Designing a minibinder for a Bemisia tabaci dehydratase

The target is a mitochondrial-like hydroxyacyl-thioester dehydratase type 2 from the whitefly Bemisia tabaci.

Target sequence: MLKLFKSCYRNHGDKTVKFLNSTAKMIHLQVGQTVTIKRTVTQAVLEQFMKISGDCNEVHMQKPALVHGALLNSFVSAVIGTRLPGHGTLLLGQNLRFPNPCYLGEEITIVVTIESVKKIVVCSFNCSVIDDINSPKAVLTGTAKLLCKS

Starting binder: MTVLERLLELLANPTPETVPEIEALIEQFLREGTEDVVVMLSPNPDGTVDGEIEHGDDRYRFAFQV

Here is the predicted structure of the unmutated complex.
């Protein structure tokens, strides 16, 4: 709980930004912009999500345990709400698909991409894992409609 | 030298000759990285790319011309 709270606060601030060259400048919301992060669902995270959501479906307690689709979407929500577009963004709607199962302990790559910037901002998102033939497989895909603070 | 250290070195003084290596190192950094890494990239209409890399408590802001 407290660690999660600290993570959100740290992502809000720009206190330790190092500008690497003289061309570096403030980044503004624009089409084609991406954020990529990595997450892994541990047993502890899965258990906390079952408690918070009340979703104790046996498939999440089997071996290998299935990760909740809603938990995957919570990582997308964290990127949208704290990184791209970031704080102050309201999620107006989502379209979600779950093409493949995600299992406990798999390393998940989350990518959010800005597709259009108008009064309503549209982003796409992809959560993927590396399969046993060393290629990515999507475990969550979709789009979101956003209202951003200007 | 780590992937991040090499990447930051090139980003300090990007050149047309090093841009392909910069792009490859970003991909490698994301491939090899864990939960403590975040990469933001923002391509511009004029051909520049603005970017930010977050690694632990450090944030690095940069730009280069594609």
């Amino acid at each position: 709980m407290l660690k999660l709270f600290k993570s959100c606060y740290r992502n809000h601030g720009d206190k330790t930004v190092k500008f690497l060259n003289s061309t570096a400048k403030m980044i503004h919301l624009q089409v084609g912009q991406t954020v990529t992060i990595k997450r892994t669902v541990t047993q502890a995270v899965l258990e906390q999500f079952m408690k918070i959501s009340g979703d104790c479906n046996e498939v999440h307690m089997q071996k290998p345990a299935l990760v909740h689709g809603a938990l995957l979407n919570s990582f997308v929500s964290a990127v949208i709400g704290t990184r791209l577009p970031g704080h102050g963004t309201l999620l107006l709607g989502q379209n979600l698909r779950f093409p493949n199962p995600c299992y406990l302990g798999e390393e998940i790559t989350i990518v959010v991409t800005i597709e259009s910037v108008k009064k309503i901002v549209v982003c796409s998102f992809n959560c993927s894992v590396i399969d046993d033939i060393n290629s990515p497989k999507a475990v969550l895909t979709g789009t979101a409609k956003l209202l951003c603070k200007s | 030298m780590t992937v991040l250290e090499r990447l930051l070195e090139l980003l300090a003084n990007p050149t047309p000759e090093t841009v392909p290596e910069i792009e490859a190192l970003i991909e490698q950094f994301l491939r090899e990285g864990t939960e403590d890494v975040v990469v933001m990239l923002s391509p511009n209409p004029d051909g520049t790319v603005d970017g930010e890399i977050e690694h632990g408590d450090d944030r690095y802001r940069f730009a280069f011309q594609v």

All structures and outcomes here are computer predictions, untested by experiment.

The 66-residue binder starts out paired with two target strands. Its first strand makes backbone hydrogen bonds to target T34 and T36, and its third to target K18 and L20. Binder E54 and D58 form salt bridges with target R83 and K18, respectively. Each variant is built on, and compared with, the best design so far, called the incumbent.

1. What does R61->F do in the binder's third strand? Result: It is predicted to be severely damaging. Arginine lies against target V17, F19 and I27 while its backbone pairs with target K18 and L20. The variant has no reliable placement, perhaps because a rigid ring cannot follow arginine's long, flexible path.

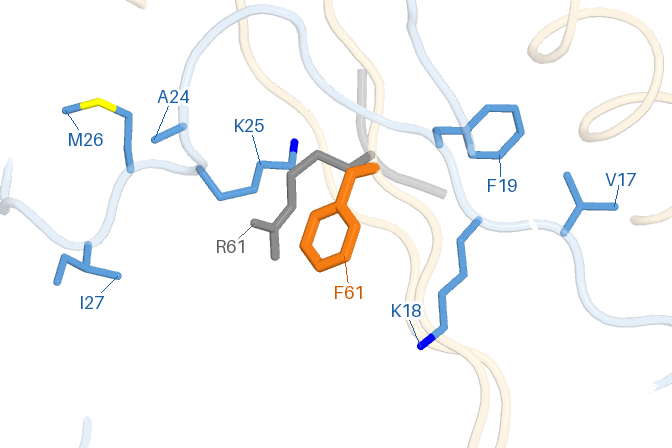
R61->F beside target V17, F19 and I27, with the old side chain gray, the new one orange and target residues blue. In every panel, a dashed line is a polar contact in that particular model; the text follows the consensus of the predictions, so the two can differ.

2. How does E35->K/P43->I fare? Result: The pair comes out far behind in the prediction. Loop residue E35 rests on target R39 and hydrogen-bonds to the target T40 backbone, while P43, in the first strand, touches target G32. Lysine beside arginine could be repelled, but either swap may be responsible.

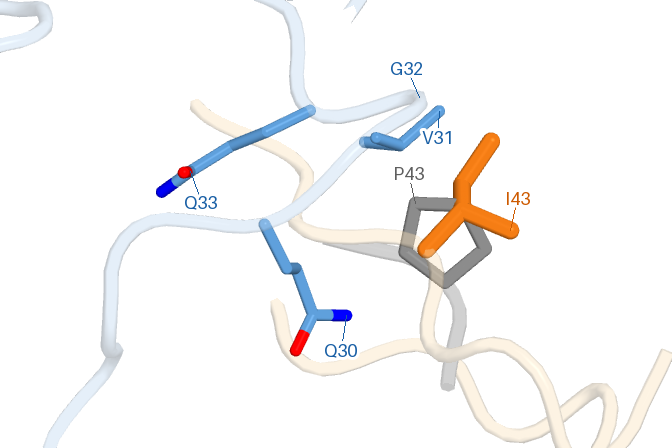
P43->I overlaid on the incumbent's pose, near target Q30, G32 and Q33.

3. What about A63->M, in the third strand? Result: It is expected to reduce affinity sharply. Alanine sits against target T23, with a backbone hydrogen bond to target N21. Methionine yields no dependable complex, suggesting that space is tight.

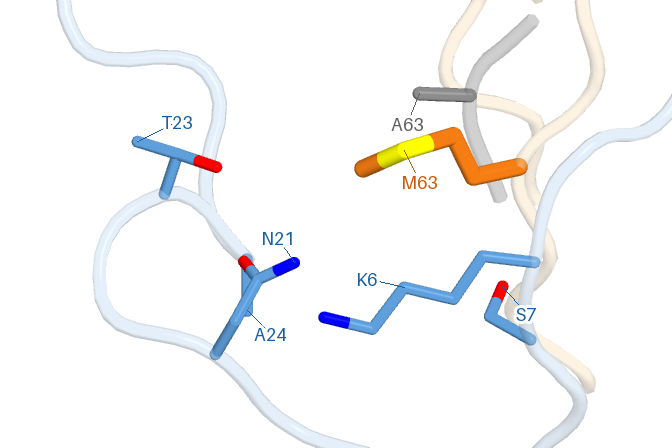
A63->M with target N21, T23 and A24.

4. What follows from Y60->Q, on the same strand? Result: The swap is predicted to be very harmful. Tyrosine lies across target K18 and L20, and smaller, polar glutamine probably covers their nonpolar parts less well.

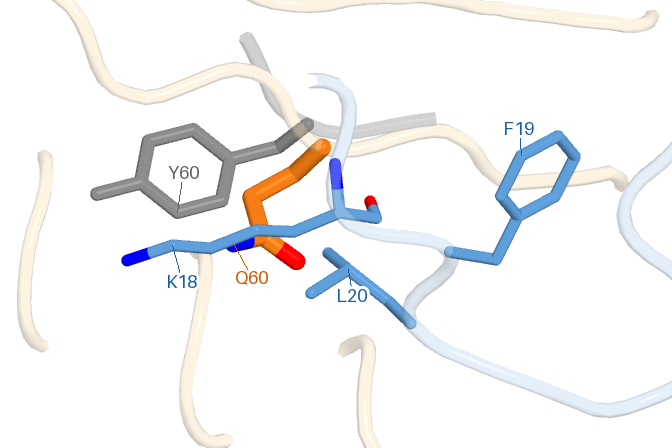
Y60->Q overlaid on the incumbent's pose, by target K18, F19 and L20.

5. How do the two arginine swaps R59->P/R61->M turn out? Result: The prediction puts them far behind. Both arginines touch target V17 and pair with the target's backbone. Proline lacks an amide hydrogen and may disrupt that pairing, though the methionine could also contribute.

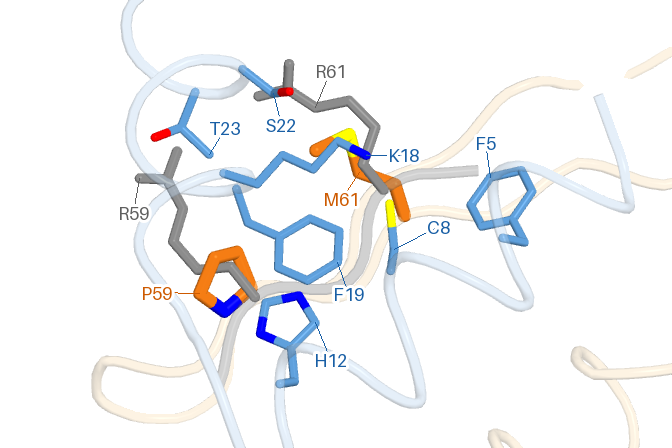
R59->P/R61->M with target residues including K18 and F19.

6. What comes of the loop swaps P14->L/E35->Q? Result: A large reduction in affinity is expected. P14 only grazes target N21, whereas E35 engages target R39 and T40. Losing the negative charge is a plausible cause, but so is losing proline's hold on its loop.

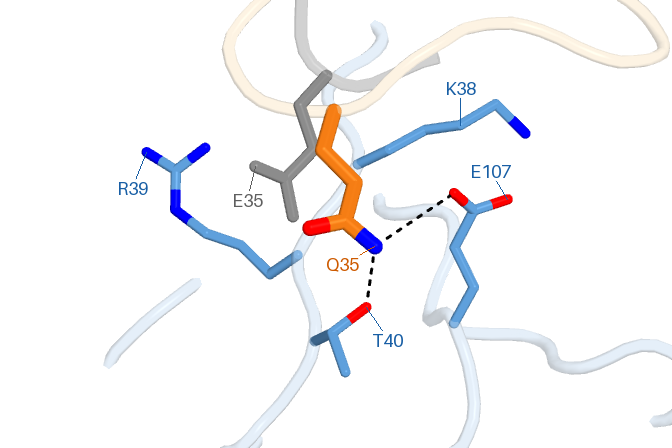
E35->Q near target K38, R39 and T40.

7. What does P43->F do? Result: It is predicted to be highly damaging. Proline nestles against target G32 and its backbone hydrogen-bonds to target Q30. With this swap the binder finds no convincing position, so proline's compactness or rigidity may matter.

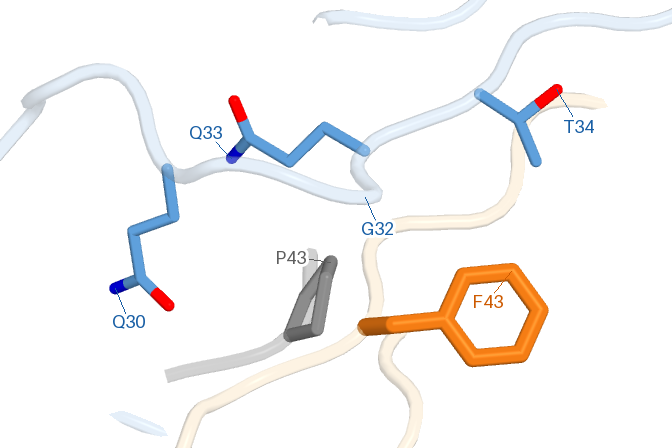
P43->F near target Q30, G32 and Q33.

8. Where does V38->Q/D57->Y land? Result: It lands far behind in the prediction. V38, in the first strand, meets target I37 and R83, while loop residue D57 has no consistent partner. A polar group against isoleucine is the more obvious suspect, although the swaps are not separated.

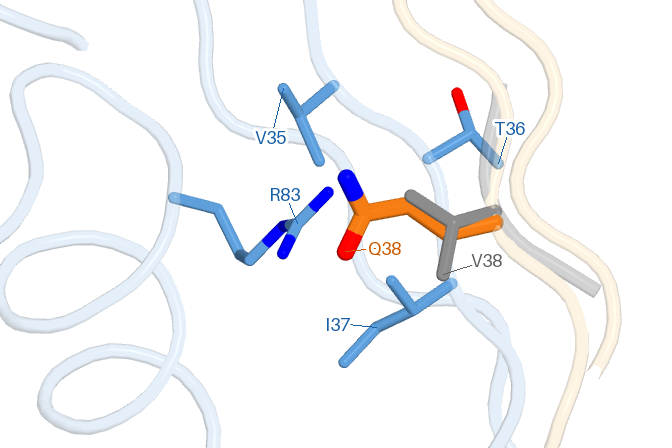
V38->Q near target I37 and R83.

9. What is the effect of L30->K/S42->N? Result: The combination is predicted to be very harmful. L30, in the second helix, leans on target T36. S42, in the first strand, hydrogen-bonds to target Q30 and touches target Q33, an arrangement that larger asparagine might upset.

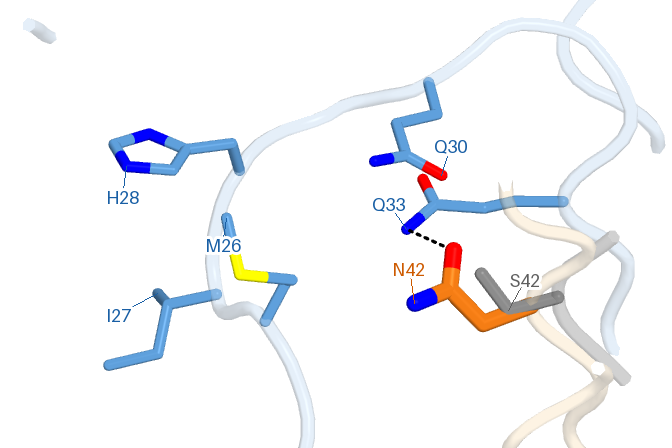
S42->N near target I27, Q30 and Q33.

10. And L30->K/N44->Q? Result: This pair is predicted to be advantageous and becomes the incumbent. K30 keeps leucine's contact with target T36 and backbone bond to target K38, and Q44 keeps asparagine's hydrogen bond to target Q30. Binder D50 loses touch with target K25. These contacts do not explain the gain, but lysine's acceptability here points to S42->N as the problem in the previous variant.

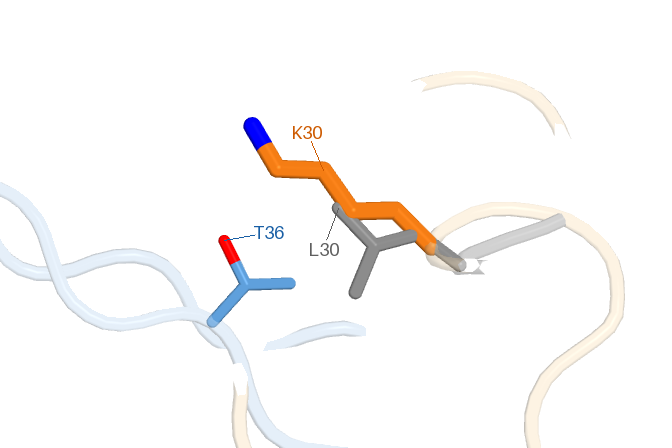
L30->K beside target T36.

11. What happens with Y60->W? Result: It is expected to reduce affinity greatly. Tryptophan replaces the ring covering target K18 and L20 with a larger one, and no trustworthy pose emerges. The old contacts do not reveal why.

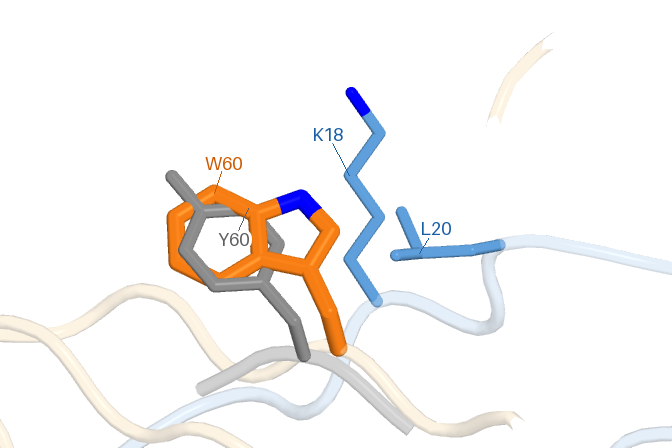
Y60->W overlaid on the incumbent's pose, by target K18 and L20.

12. How does V37->I/D50->E, in the first and second strands, compare? Result: It comes out ahead in the prediction and is carried forward. Like valine, I37 only brushes target T36 and I37. D50 rested on target I27, whereas E50 lightly touches target K25, M26 and I27. The longer acid may reach toward the lysine's charge, but neither swap can be credited alone.

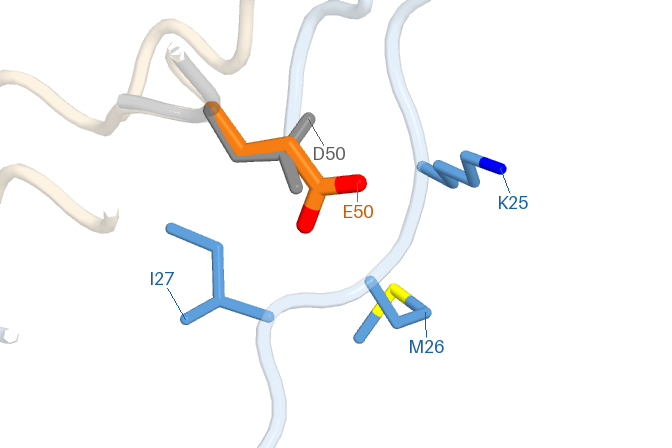
D50->E near target K25, M26 and I27.

13. What does A12->V/R59->E change? Result: It is predicted to be tolerated, with no clear gain, so the incumbent stays. Position 12, in the first helix, still just skims target L20 and N21. E59 retains arginine's contacts with target K15, V17 and K18 and adds a backbone bond to target T16, while binder R61 loses contact with target K25. Tolerance of a charge reversal suggests that position 59 works largely through its backbone.

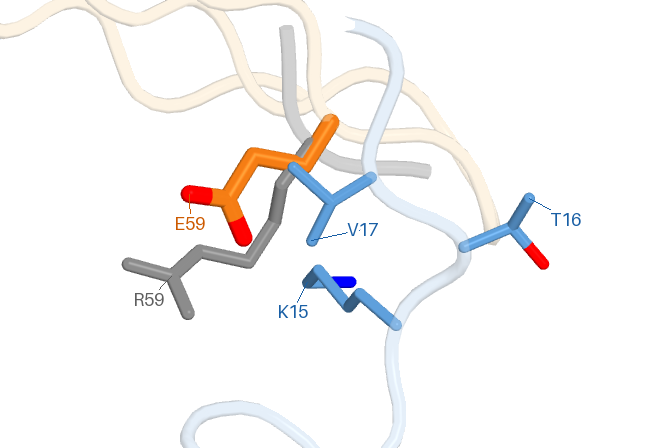
R59->E with target K15, T16 and V17.

14. What about A12->K/E35->W? Result: Predicted affinity falls steeply. A12 is peripheral, but tryptophan removes the acid beside target R39 and T40. Every variant replacing E35 so far has fared badly, though always alongside a second swap.

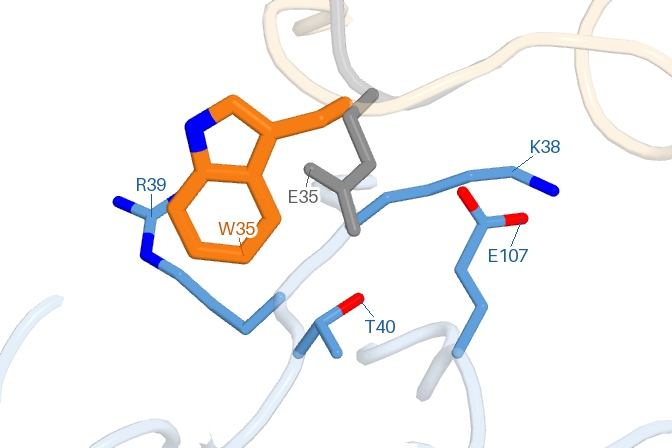
E35->W near target K38, R39 and T40.

15. What does adding a hydroxyl through F62->Y do? Result: The swap is predicted to be severely harmful. This third-strand phenylalanine rests on target L20. Tyrosine gives no credible complex, possibly because its hydroxyl is crowded or buried without a partner.

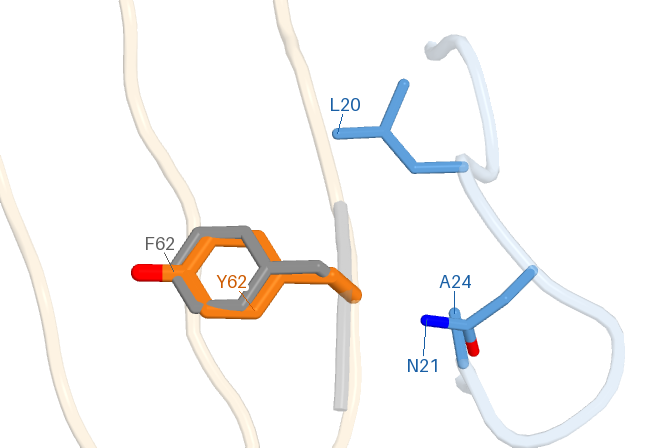
F62->Y overlaid on the incumbent's pose, near target L20, N21 and A24.

16. How does the loop swap G33->M fare? Result: It is expected to enhance affinity and joins the incumbent. Glycine makes only glancing contact with target K38 and E107. Methionine settles against target T36, I37 and K38, and this added nonpolar contact probably accounts for the gain.

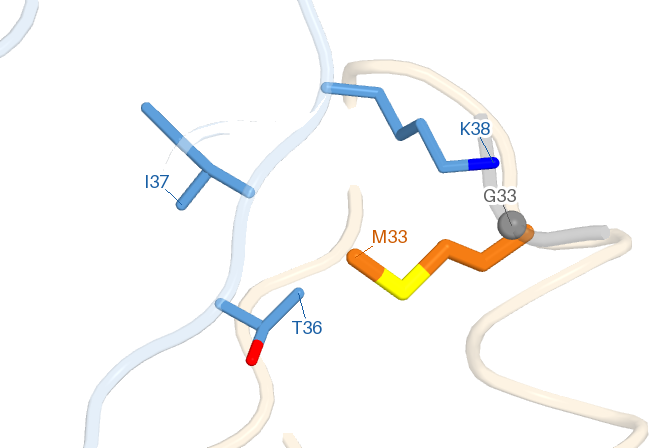
G33->M with target T36, I37 and K38.

17. What does Y60->W do on this incumbent? Result: It is predicted to be harmless but no better, and tyrosine stays. Tryptophan covers target K18 and L20 as tyrosine does, while binder M40 loses contact with target Q33. The contrast with variant 11 suggests that the swaps adopted since then make the interface more forgiving.

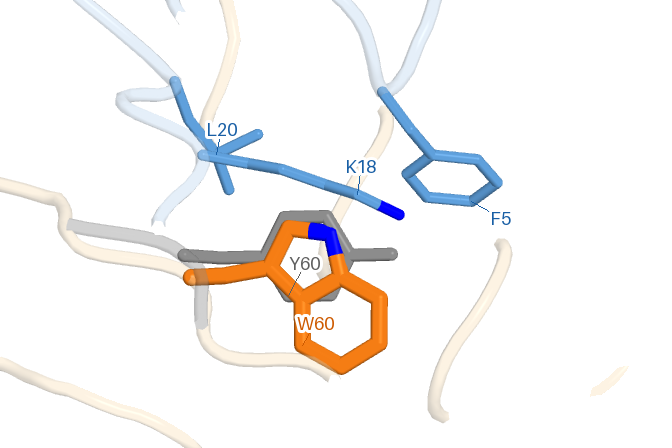
Y60->W near target F5, K18 and L20.

The best design is variant 16, which carries L30->K/G33->M/V37->I/N44->Q/D50->E. It comes out far ahead of the start in the prediction, with a confidently modelled interface.

Final binder: MTVLERLLELLANPTPETVPEIEALIEQFKREMTEDIVVMLSPQPDGTVEGEIEHGDDRYRFAFQV

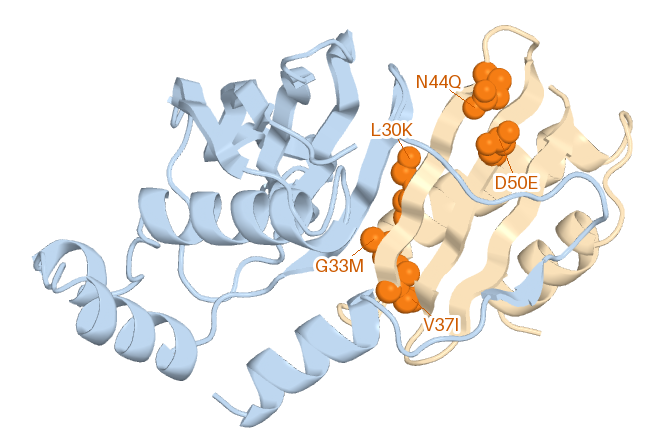
The final complex, with the target pale blue, the binder pale orange and side chains that differ from the start as orange spheres.

What does this target want? The predictions favor a binder that keeps both strand pairings: binder V39 and L41 with target T36 and T34, and binder R59 and R61 with target K18 and L20. They favor an aromatic ring at binder position 60, phenylalanine at 62 against target L20, and arginine at 61 across target V17, F19 and I27. Compact residues suit binder positions 42, 43 and 63, while methionine at 33 adds contact along target T36 to K38.

Binder E35 beside target R39 and V38 against target I37 look worth keeping, though the evidence comes from paired swaps. In the final model, binder E54, D57 and D58 also form salt bridges with target R83, R10 and K18, respectively. The predictions disfavor extra bulk at binder positions 43 and 63, glutamine at 60, phenylalanine at 61, tyrosine at 62 and, less certainly, asparagine at 42 and proline at 59.